Biochemist: What are we starting from?

Structural biologist: A nanobody, numbered sequentially along its chain, and a phage protein from Vibrionaceae. Every structure and outcome here comes from computation, not from an assay.

Biochemist: The target sequence is: MSEIIEQIEWLKRQFSSEAKKVRTNARERINYTYYKRVIENTKRKHPNDPLLDGLDVLLFEFYMLAEEYNG

The starting binder is: QVQLQESGGGLVQAGGSLRLSCAASGRTLSDFDTGWFRQAPGKEREFVAAILASSGRAYDADSVKGRFAISRDNAKNTVYLQMNSLKPEDTAVYYCAASRSFSRSDSGRVEAYWGQGTQVTVSS

How does it sit?

Structural biologist: Against the target's helices. Binder framework residues Phe37, Phe47 and Trp114 cover a largely hydrophobic patch formed by target Val57, Phe60, Met64 and Leu65. Binder Arg45 pairs with target Glu68, and Arg57 in CDR2 with target Asp53. CDR3 reaches target Tyr32 and Tyr63. Each trial makes swaps in the best binder so far, the reference.

Biochemist: Is Ser55→His, Arg57→Tyr and Phe102→Trp worth synthesizing for tighter binding?

Structural biologist: Probably not; predicted binding is about unchanged. Trp102 in CDR3 finds new contacts with target Tyr32, Lys36 and Leu59. But Tyr57 trades the salt bridge to target Asp53 for packing, His55 makes no lasting contact, and the pose shifts. Gains and losses may cancel, and the reference stays.

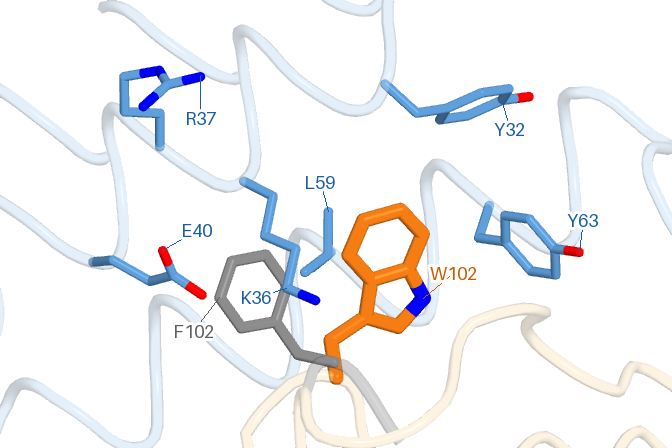
Phe102→Trp near target Tyr32, Lys36 and Leu59, with the old side chain gray, the new one orange and target residues blue. Throughout, dashed lines are the polar contacts of just the one model drawn; the text follows the consensus of the predictions, so the two can differ.

Biochemist: What is the consequence of Ser101→Phe, Arg104→Asp and Tyr113→Asp, all in CDR3?

Structural biologist: Enhanced predicted binding, so this becomes the reference. Ser101 had no stable contact, whereas Phe101 lies against target Tyr32, Thr33, Lys36 and Tyr63. Aromatic neighbors and a lysine's aliphatic stem suit a phenyl ring. Positions 104 and 113 hardly engage before or after, so Phe101 is the likeliest contributor, though it isn't tested alone.

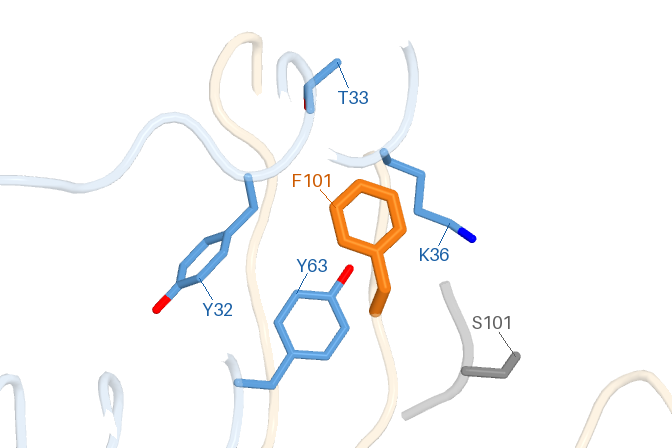
Ser101→Phe among target Tyr32, Thr33, Lys36 and Tyr63, with the old binder laid onto the new pose.

Biochemist: Would Leu52→Phe, Phe101→Arg and Asp106→Gly be a step backward?

Structural biologist: Yes, a large one in the prediction. Arg101 holds none of the ring's contacts, and Gly106 loses a backbone hydrogen bond to target Thr33. In CDR2, Phe52 exchanges target Asp53 for Phe60. The weakened CDR3 contacts plausibly explain the drop.

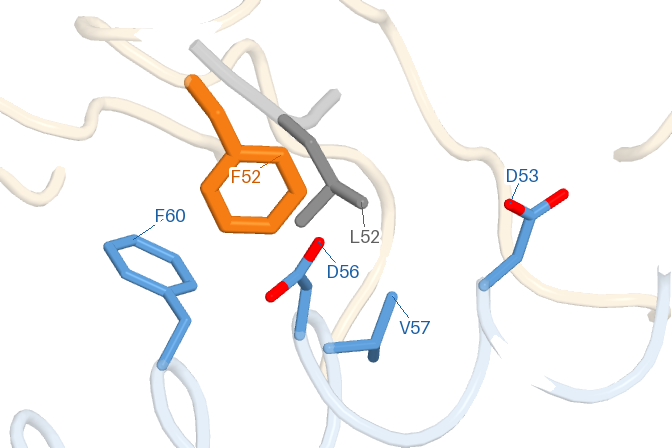
Leu52→Phe beside target Asp53, Asp56, Val57 and Phe60.

Biochemist: Do Gly35→Met, Leu52→Asn and Ser107→Tyr leave affinity intact?

Structural biologist: No, predicted affinity drops sharply, and the binder sits differently. Met35 in CDR1 reaches target Val57, Phe60 and Glu61, but Asn52 gives up leucine's packing, and Tyr107 loses serine's backbone hydrogen bonds with target Tyr32 and Thr33. Bulk at these small positions may not fit the original arrangement.

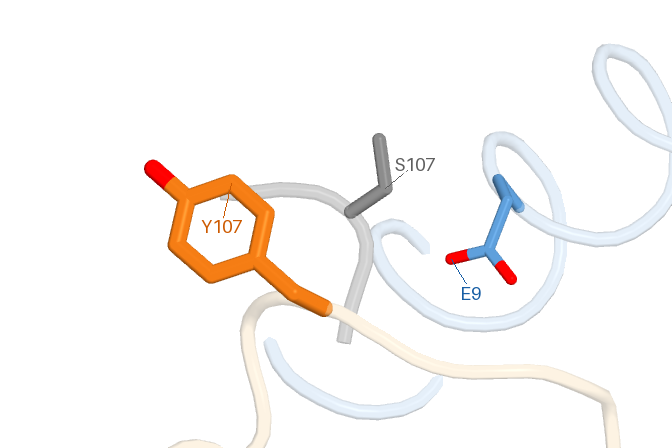
Ser107→Tyr near target Glu9, with the old binder laid onto the new pose.

Biochemist: With Asp33→Ser, Thr34→Met and Ser99→Gly, would the binder lose grip?

Structural biologist: No, its predicted grip stays about the same. Ser33 still meets target Phe60, and position 34 still only grazes it. Gly99 replaces packing on target Phe60 and Tyr63 with a backbone hydrogen bond to Tyr63. The aspartate's charge seems dispensable here, but the reference stands.

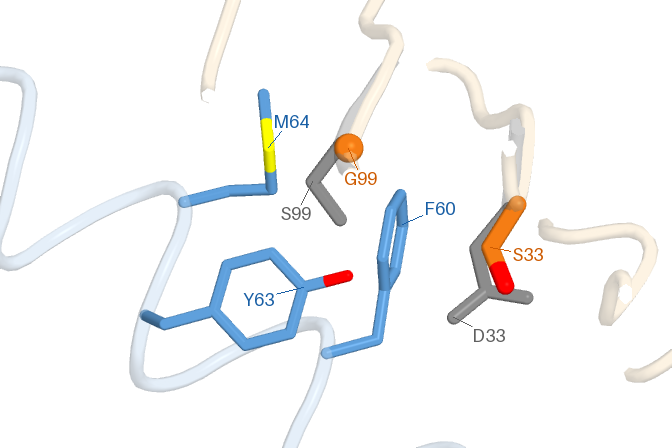
Ser99→Gly and Asp33→Ser beside target Phe60, Tyr63 and Met64.

Biochemist: Do Thr34→Val, Arg57→Tyr and Tyr59→Ile make it less sticky?

Structural biologist: Yes, much less sticky, by prediction. Val34 remains marginal and Ile59 keeps contact with target Val57, but Tyr57 again sacrifices the salt bridge to target Asp53, and the pose shifts. That swap also appeared in a neutral trial, so it may not explain everything.

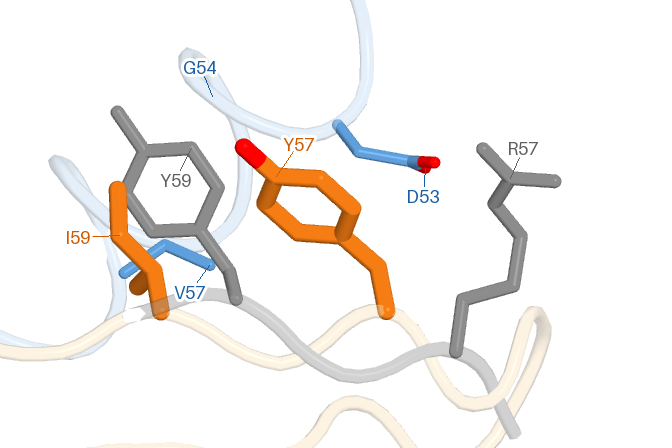
Tyr59→Ile and Arg57→Tyr beside target Asp53, Gly54 and Val57.

Biochemist: Is Asp33→Glu, Gly35→Asp, Ser105→Ile and Ser107→Pro worth making?

Structural biologist: No, it probably binds far worse. No reliable pose emerges, so I can only reason from the reference. Asp35 would bring charge next to target Phe60, and proline lacks a backbone NH, which could disrupt the pairing of binder position 107 with target Tyr32 and Thr33.

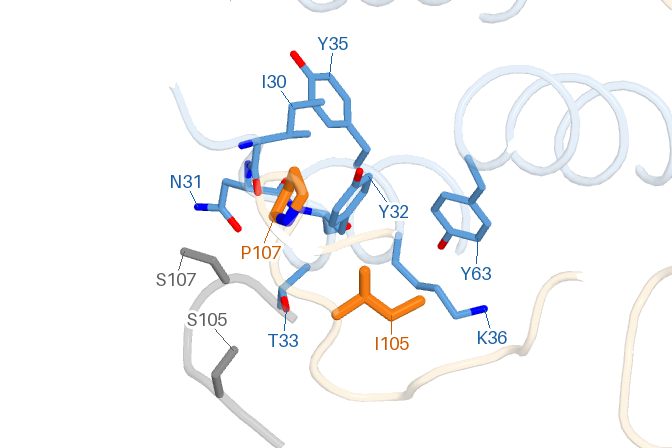
Ser107→Pro and Ser105→Ile near target Asn31, Tyr32 and Thr33, with the variant laid onto the earlier pose.

Biochemist: Sum up Gly35→Ser, Tyr59→Phe and Ala112→Ile.

Structural biologist: Greatly reduced predicted binding, with no trustworthy placement. Gly35 sat near target Phe60, Tyr59 against target Val57, and Ala112 against target Met64 and Glu67. Enlarging the two small residues might crowd the interface, but the contacts can't identify the cause.

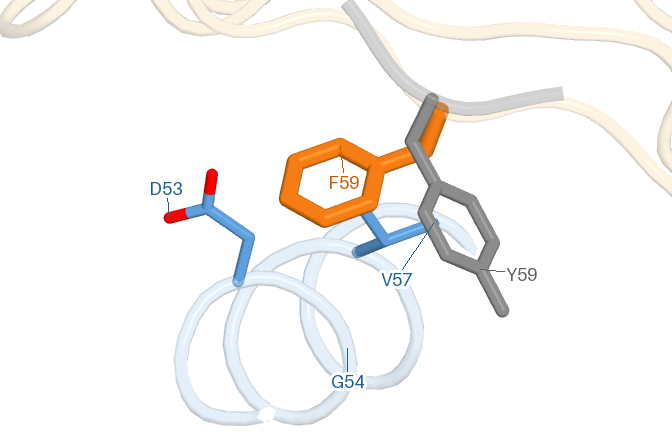
Tyr59→Phe near target Asp53, Gly54 and Val57, with the variant laid onto the earlier pose.

Biochemist: Are Asp33→Ile, Thr34→Met, Arg57→Ser and Ala97→Leu a step forward or back?

Structural biologist: A long step back in the prediction, leaving the pose uncertain. Ser57 cannot form the salt bridge to target Asp53, and leucine may be too large where Ala97 rested on target Met64.

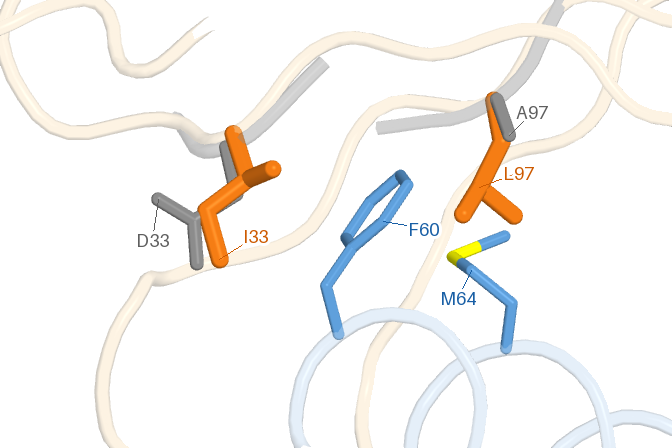
Ala97→Leu and Asp33→Ile near target Phe60 and Met64, with the variant laid onto the earlier pose.

Biochemist: Does affinity survive Asp33→Met, Ser55→Lys, Ala97→Ile and Ser99→Phe?

Structural biologist: No, predicted affinity falls steeply, and no pose is convincing. Binder positions 33, 97 and 99 already touched target Phe60, Met64 or Tyr63. The replacements are suitably hydrophobic, but enlarging all three together may overfill that space.

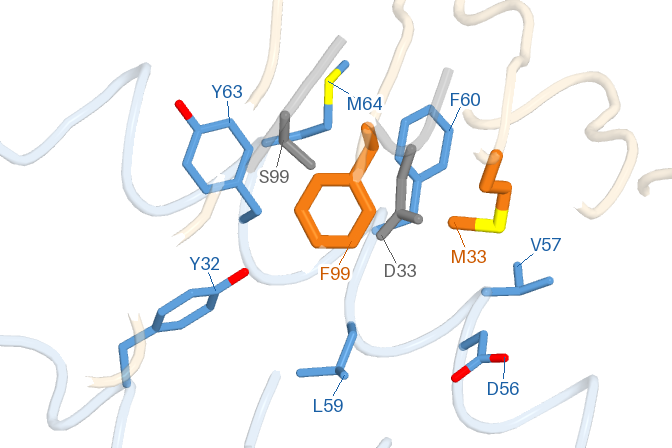
Ser99→Phe and Asp33→Met near target Phe60, Tyr63 and Met64.

Biochemist: What happens to the grip with Ser54→Trp, Ser55→Tyr, Ser105→Lys and Ala112→Met?

Structural biologist: It is predicted to loosen. The three serines only brushed the target, and their larger replacements find no steady partner. Met112 keeps target Met64 and exchanges Glu67 for Tyr63, while binder Phe101 loses that tyrosine. The methionine may be displacing it.

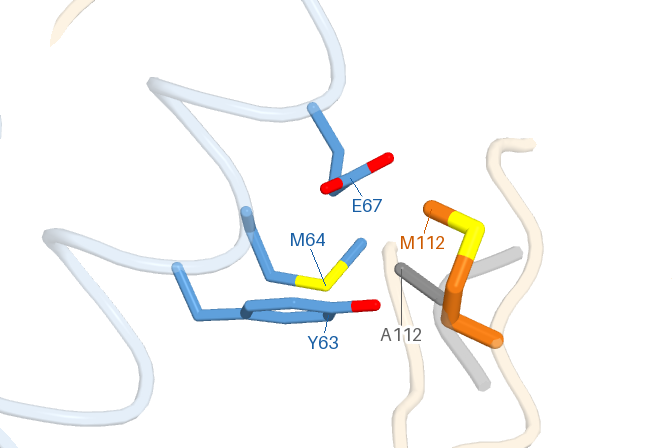
Ala112→Met beside target Tyr63, Met64 and Glu67, with the old binder laid onto the new pose.

Biochemist: Is it more or less sticky with Thr34→Met, Phe101→Ile and Val110→Ile?

Structural biologist: Less sticky, according to the prediction. Ile101 touches target Lys36 and Leu59 but loses Tyr32, Thr33 and Tyr63. Ile110 retains both tyrosines while losing target Glu67, and Met34 stays marginal. A branched side chain seems a poor substitute for the ring at 101.

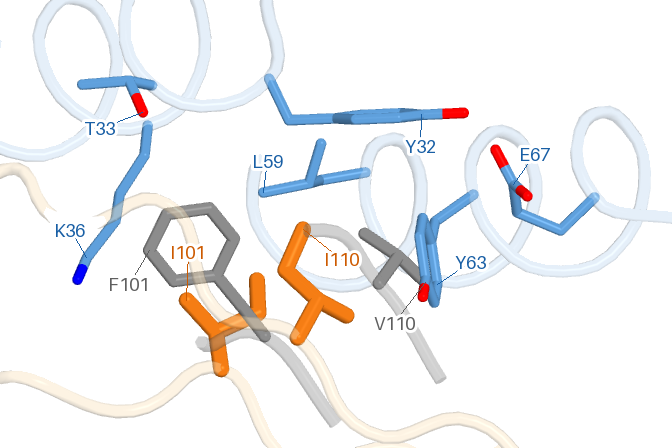
Phe101→Ile and Val110→Ile among target Tyr32, Lys36, Leu59 and Tyr63.

Biochemist: Would Tyr59→Phe, Ala98→Leu, Ser107→Tyr and Gly108→Ser be worth synthesizing?

Structural biologist: No, it probably binds much worse, and its placement is unresolved. Ser107 and Gly108 both made backbone hydrogen bonds to target Thr33. Changing them could distort that stretch of CDR3, although the other swaps may share the blame.

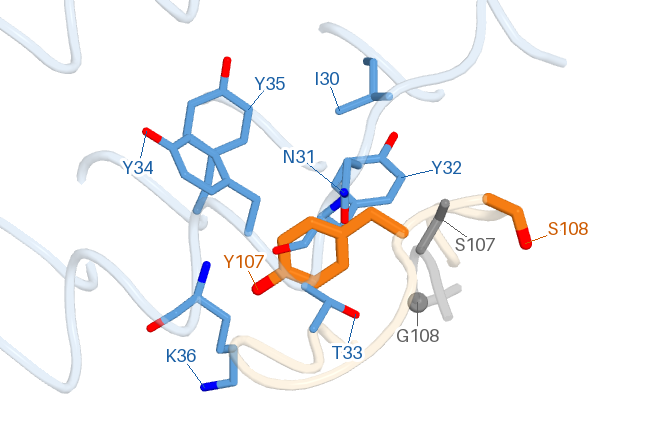
Ser107→Tyr and Gly108→Ser near target Asn31, Tyr32 and Thr33, with the variant laid onto the earlier pose.

Biochemist: What follows from Leu52→His, Ala97→Tyr and Ala112→Gly?

Structural biologist: Strongly reduced predicted binding, without a dependable pose. Histidine is more polar than the leucine that covered target Val57. Both alanines touched target Met64, where tyrosine may be too bulky and glycine offers no side chain.

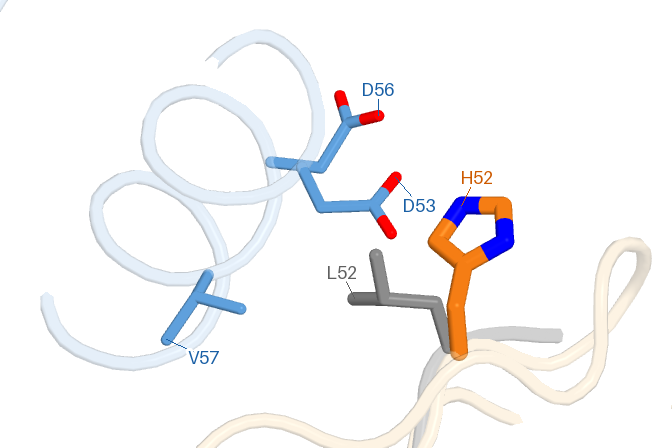
Leu52→His near target Asp53, Asp56 and Val57, with the variant laid onto the earlier pose.

Biochemist: Would Tyr59→Val, Ser107→Leu, Gly108→Tyr and Val110→Ile set the binder back?

Structural biologist: Yes, predicted binding worsens greatly. The binder adopts another pose, with Val59 moving from target Val57 to Tyr63, Met64 and Glu67, and Tyr108 landing on target Lys12, Phe15 and Ser16. The CDR3 hydrogen bonds to target Thr33 disappear, and the new contacts apparently don't compensate.

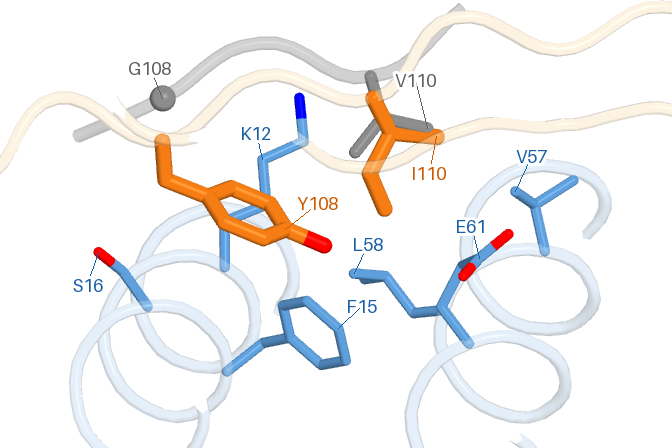
Val110→Ile and Gly108→Tyr with target Phe15, Val57 and Glu61, the old binder laid onto the new pose.

Biochemist: Is affinity preserved with Asp33→Gly, Leu52→Gly, Phe101→Leu and Val110→Ser?

Structural biologist: No, predicted affinity drops heavily, and no credible pose remains. All four side chains shrink, probably stripping packing from target Phe60, Val57, Tyr32 and Tyr63 at once.

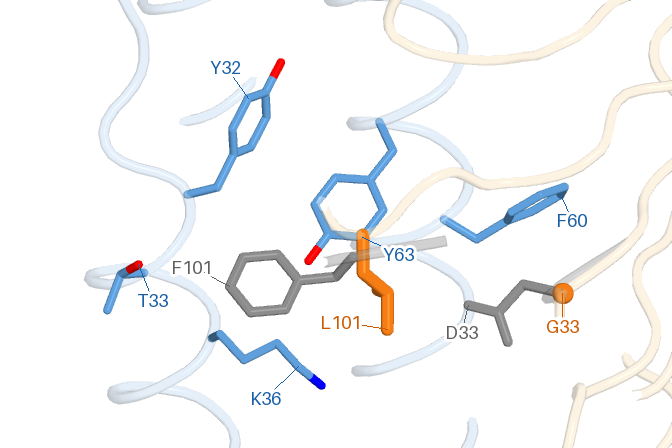
Phe101→Leu and Asp33→Gly near target Tyr32, Lys36, Phe60 and Tyr63, with the variant laid onto the earlier pose.

Biochemist: Would Arg57→Asn, Ser99→Leu and Asp113→Tyr cost it grip?

Structural biologist: No, its predicted grip tightens, making this the new reference. Asn57 replaces the salt bridge to target Asp53 with a hydrogen bond. Leu99 meets target Phe60 and Tyr63 as serine did, but offers those rings more nonpolar surface, a plausible gain. Tyr113 only skims target Met64. Binder Arg45 also regains packing on target Leu65 and Glu68.

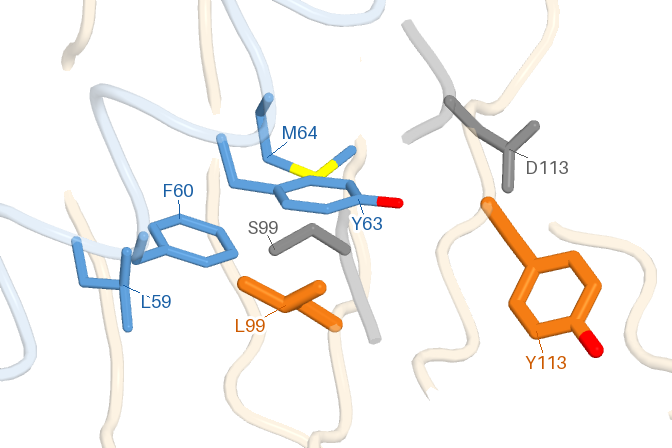
Ser99→Leu and Asp113→Tyr near target Leu59, Phe60, Tyr63 and Met64.

Biochemist: How do Leu52→Asp, Phe101→Tyr and Tyr113→Trp affect stickiness?

Structural biologist: The binder is predicted to be less sticky. Asp52 replaces packing with a negative charge near target Asp56, and binder Ser55 and Asn57 lose their hydrogen bonds to target Asp53. Tyr101 gains target Thr33 but loses Leu59 and Tyr63, while Trp113 stays peripheral. I suspect repulsion, but it isn't isolated.

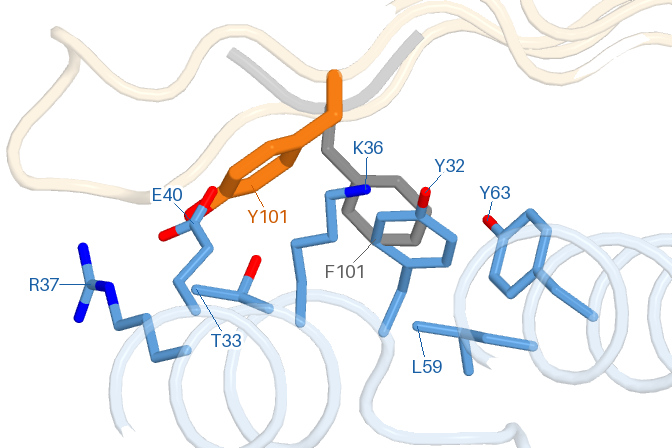
Phe101→Tyr among target Tyr32, Thr33, Lys36, Leu59 and Tyr63.

Biochemist: Is Asp31→Asn, Ser105→Gly, Gly108→Asp and Tyr113→Ala worth making?

Structural biologist: Yes, likely worth it; predicted binding improves and it becomes the reference. Gly108 offered a backbone hydrogen bond to target Thr33, whereas Asp108 rests against that threonine and forms a salt bridge with target Arg37. The other three positions have little or no contact, so the charge pair is the most apparent explanation, though not a proven one.

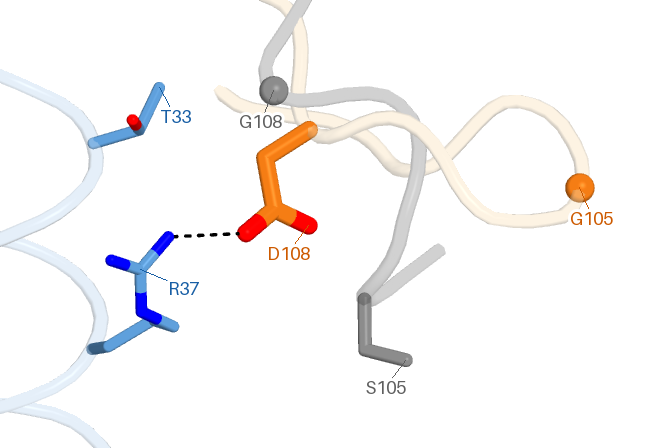
Gly108→Asp and Ser105→Gly near target Thr33 and Arg37.

Biochemist: Which design is best overall?

Structural biologist: That last one, predicted to bind far better than the start, with a confidently modelled interface. It carries Asp31→Asn, Arg57→Asn, Ser99→Leu, Ser101→Phe, Arg104→Asp, Ser105→Gly, Gly108→Asp and Tyr113→Ala.

Its sequence is: QVQLQESGGGLVQAGGSLRLSCAASGRTLSNFDTGWFRQAPGKEREFVAAILASSGNAYDADSVKGRFAISRDNAKNTVYLQMNSLKPEDTAVYYCAALRFFSDGDSDRVEAAWGQGTQVTVSS

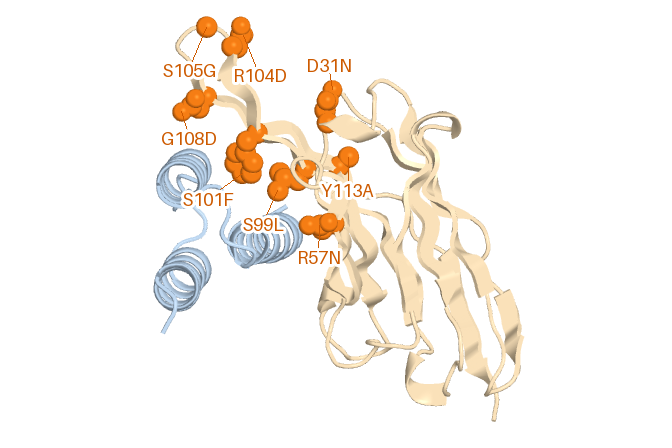
The final complex, with the target pale blue, the binder pale orange and side chains that differ from the start as orange spheres.

Biochemist: So what does this target want from a binder?

Structural biologist: The predictions favor nonpolar cover over target Val57, Phe60, Tyr63 and Met64, supplied by binder Phe37, Phe47, Leu52, Leu99, Val110 and Trp114, with Phe101 against target Tyr32 and Lys36. Around that core they favor matched polar partners: binder Ser55, Asn57 and Tyr59 for target Asp53, binder Arg45 for target Glu68, and binder Asp108 for target Arg37.

They argue against negative charge near target Asp56 and against replacing binder Leu52, Tyr59 or Phe101. Binder positions 35, 97, 107 and 112 seem best left as the small residues they are. Because the swaps always come in groups, each of these preferences is an inference.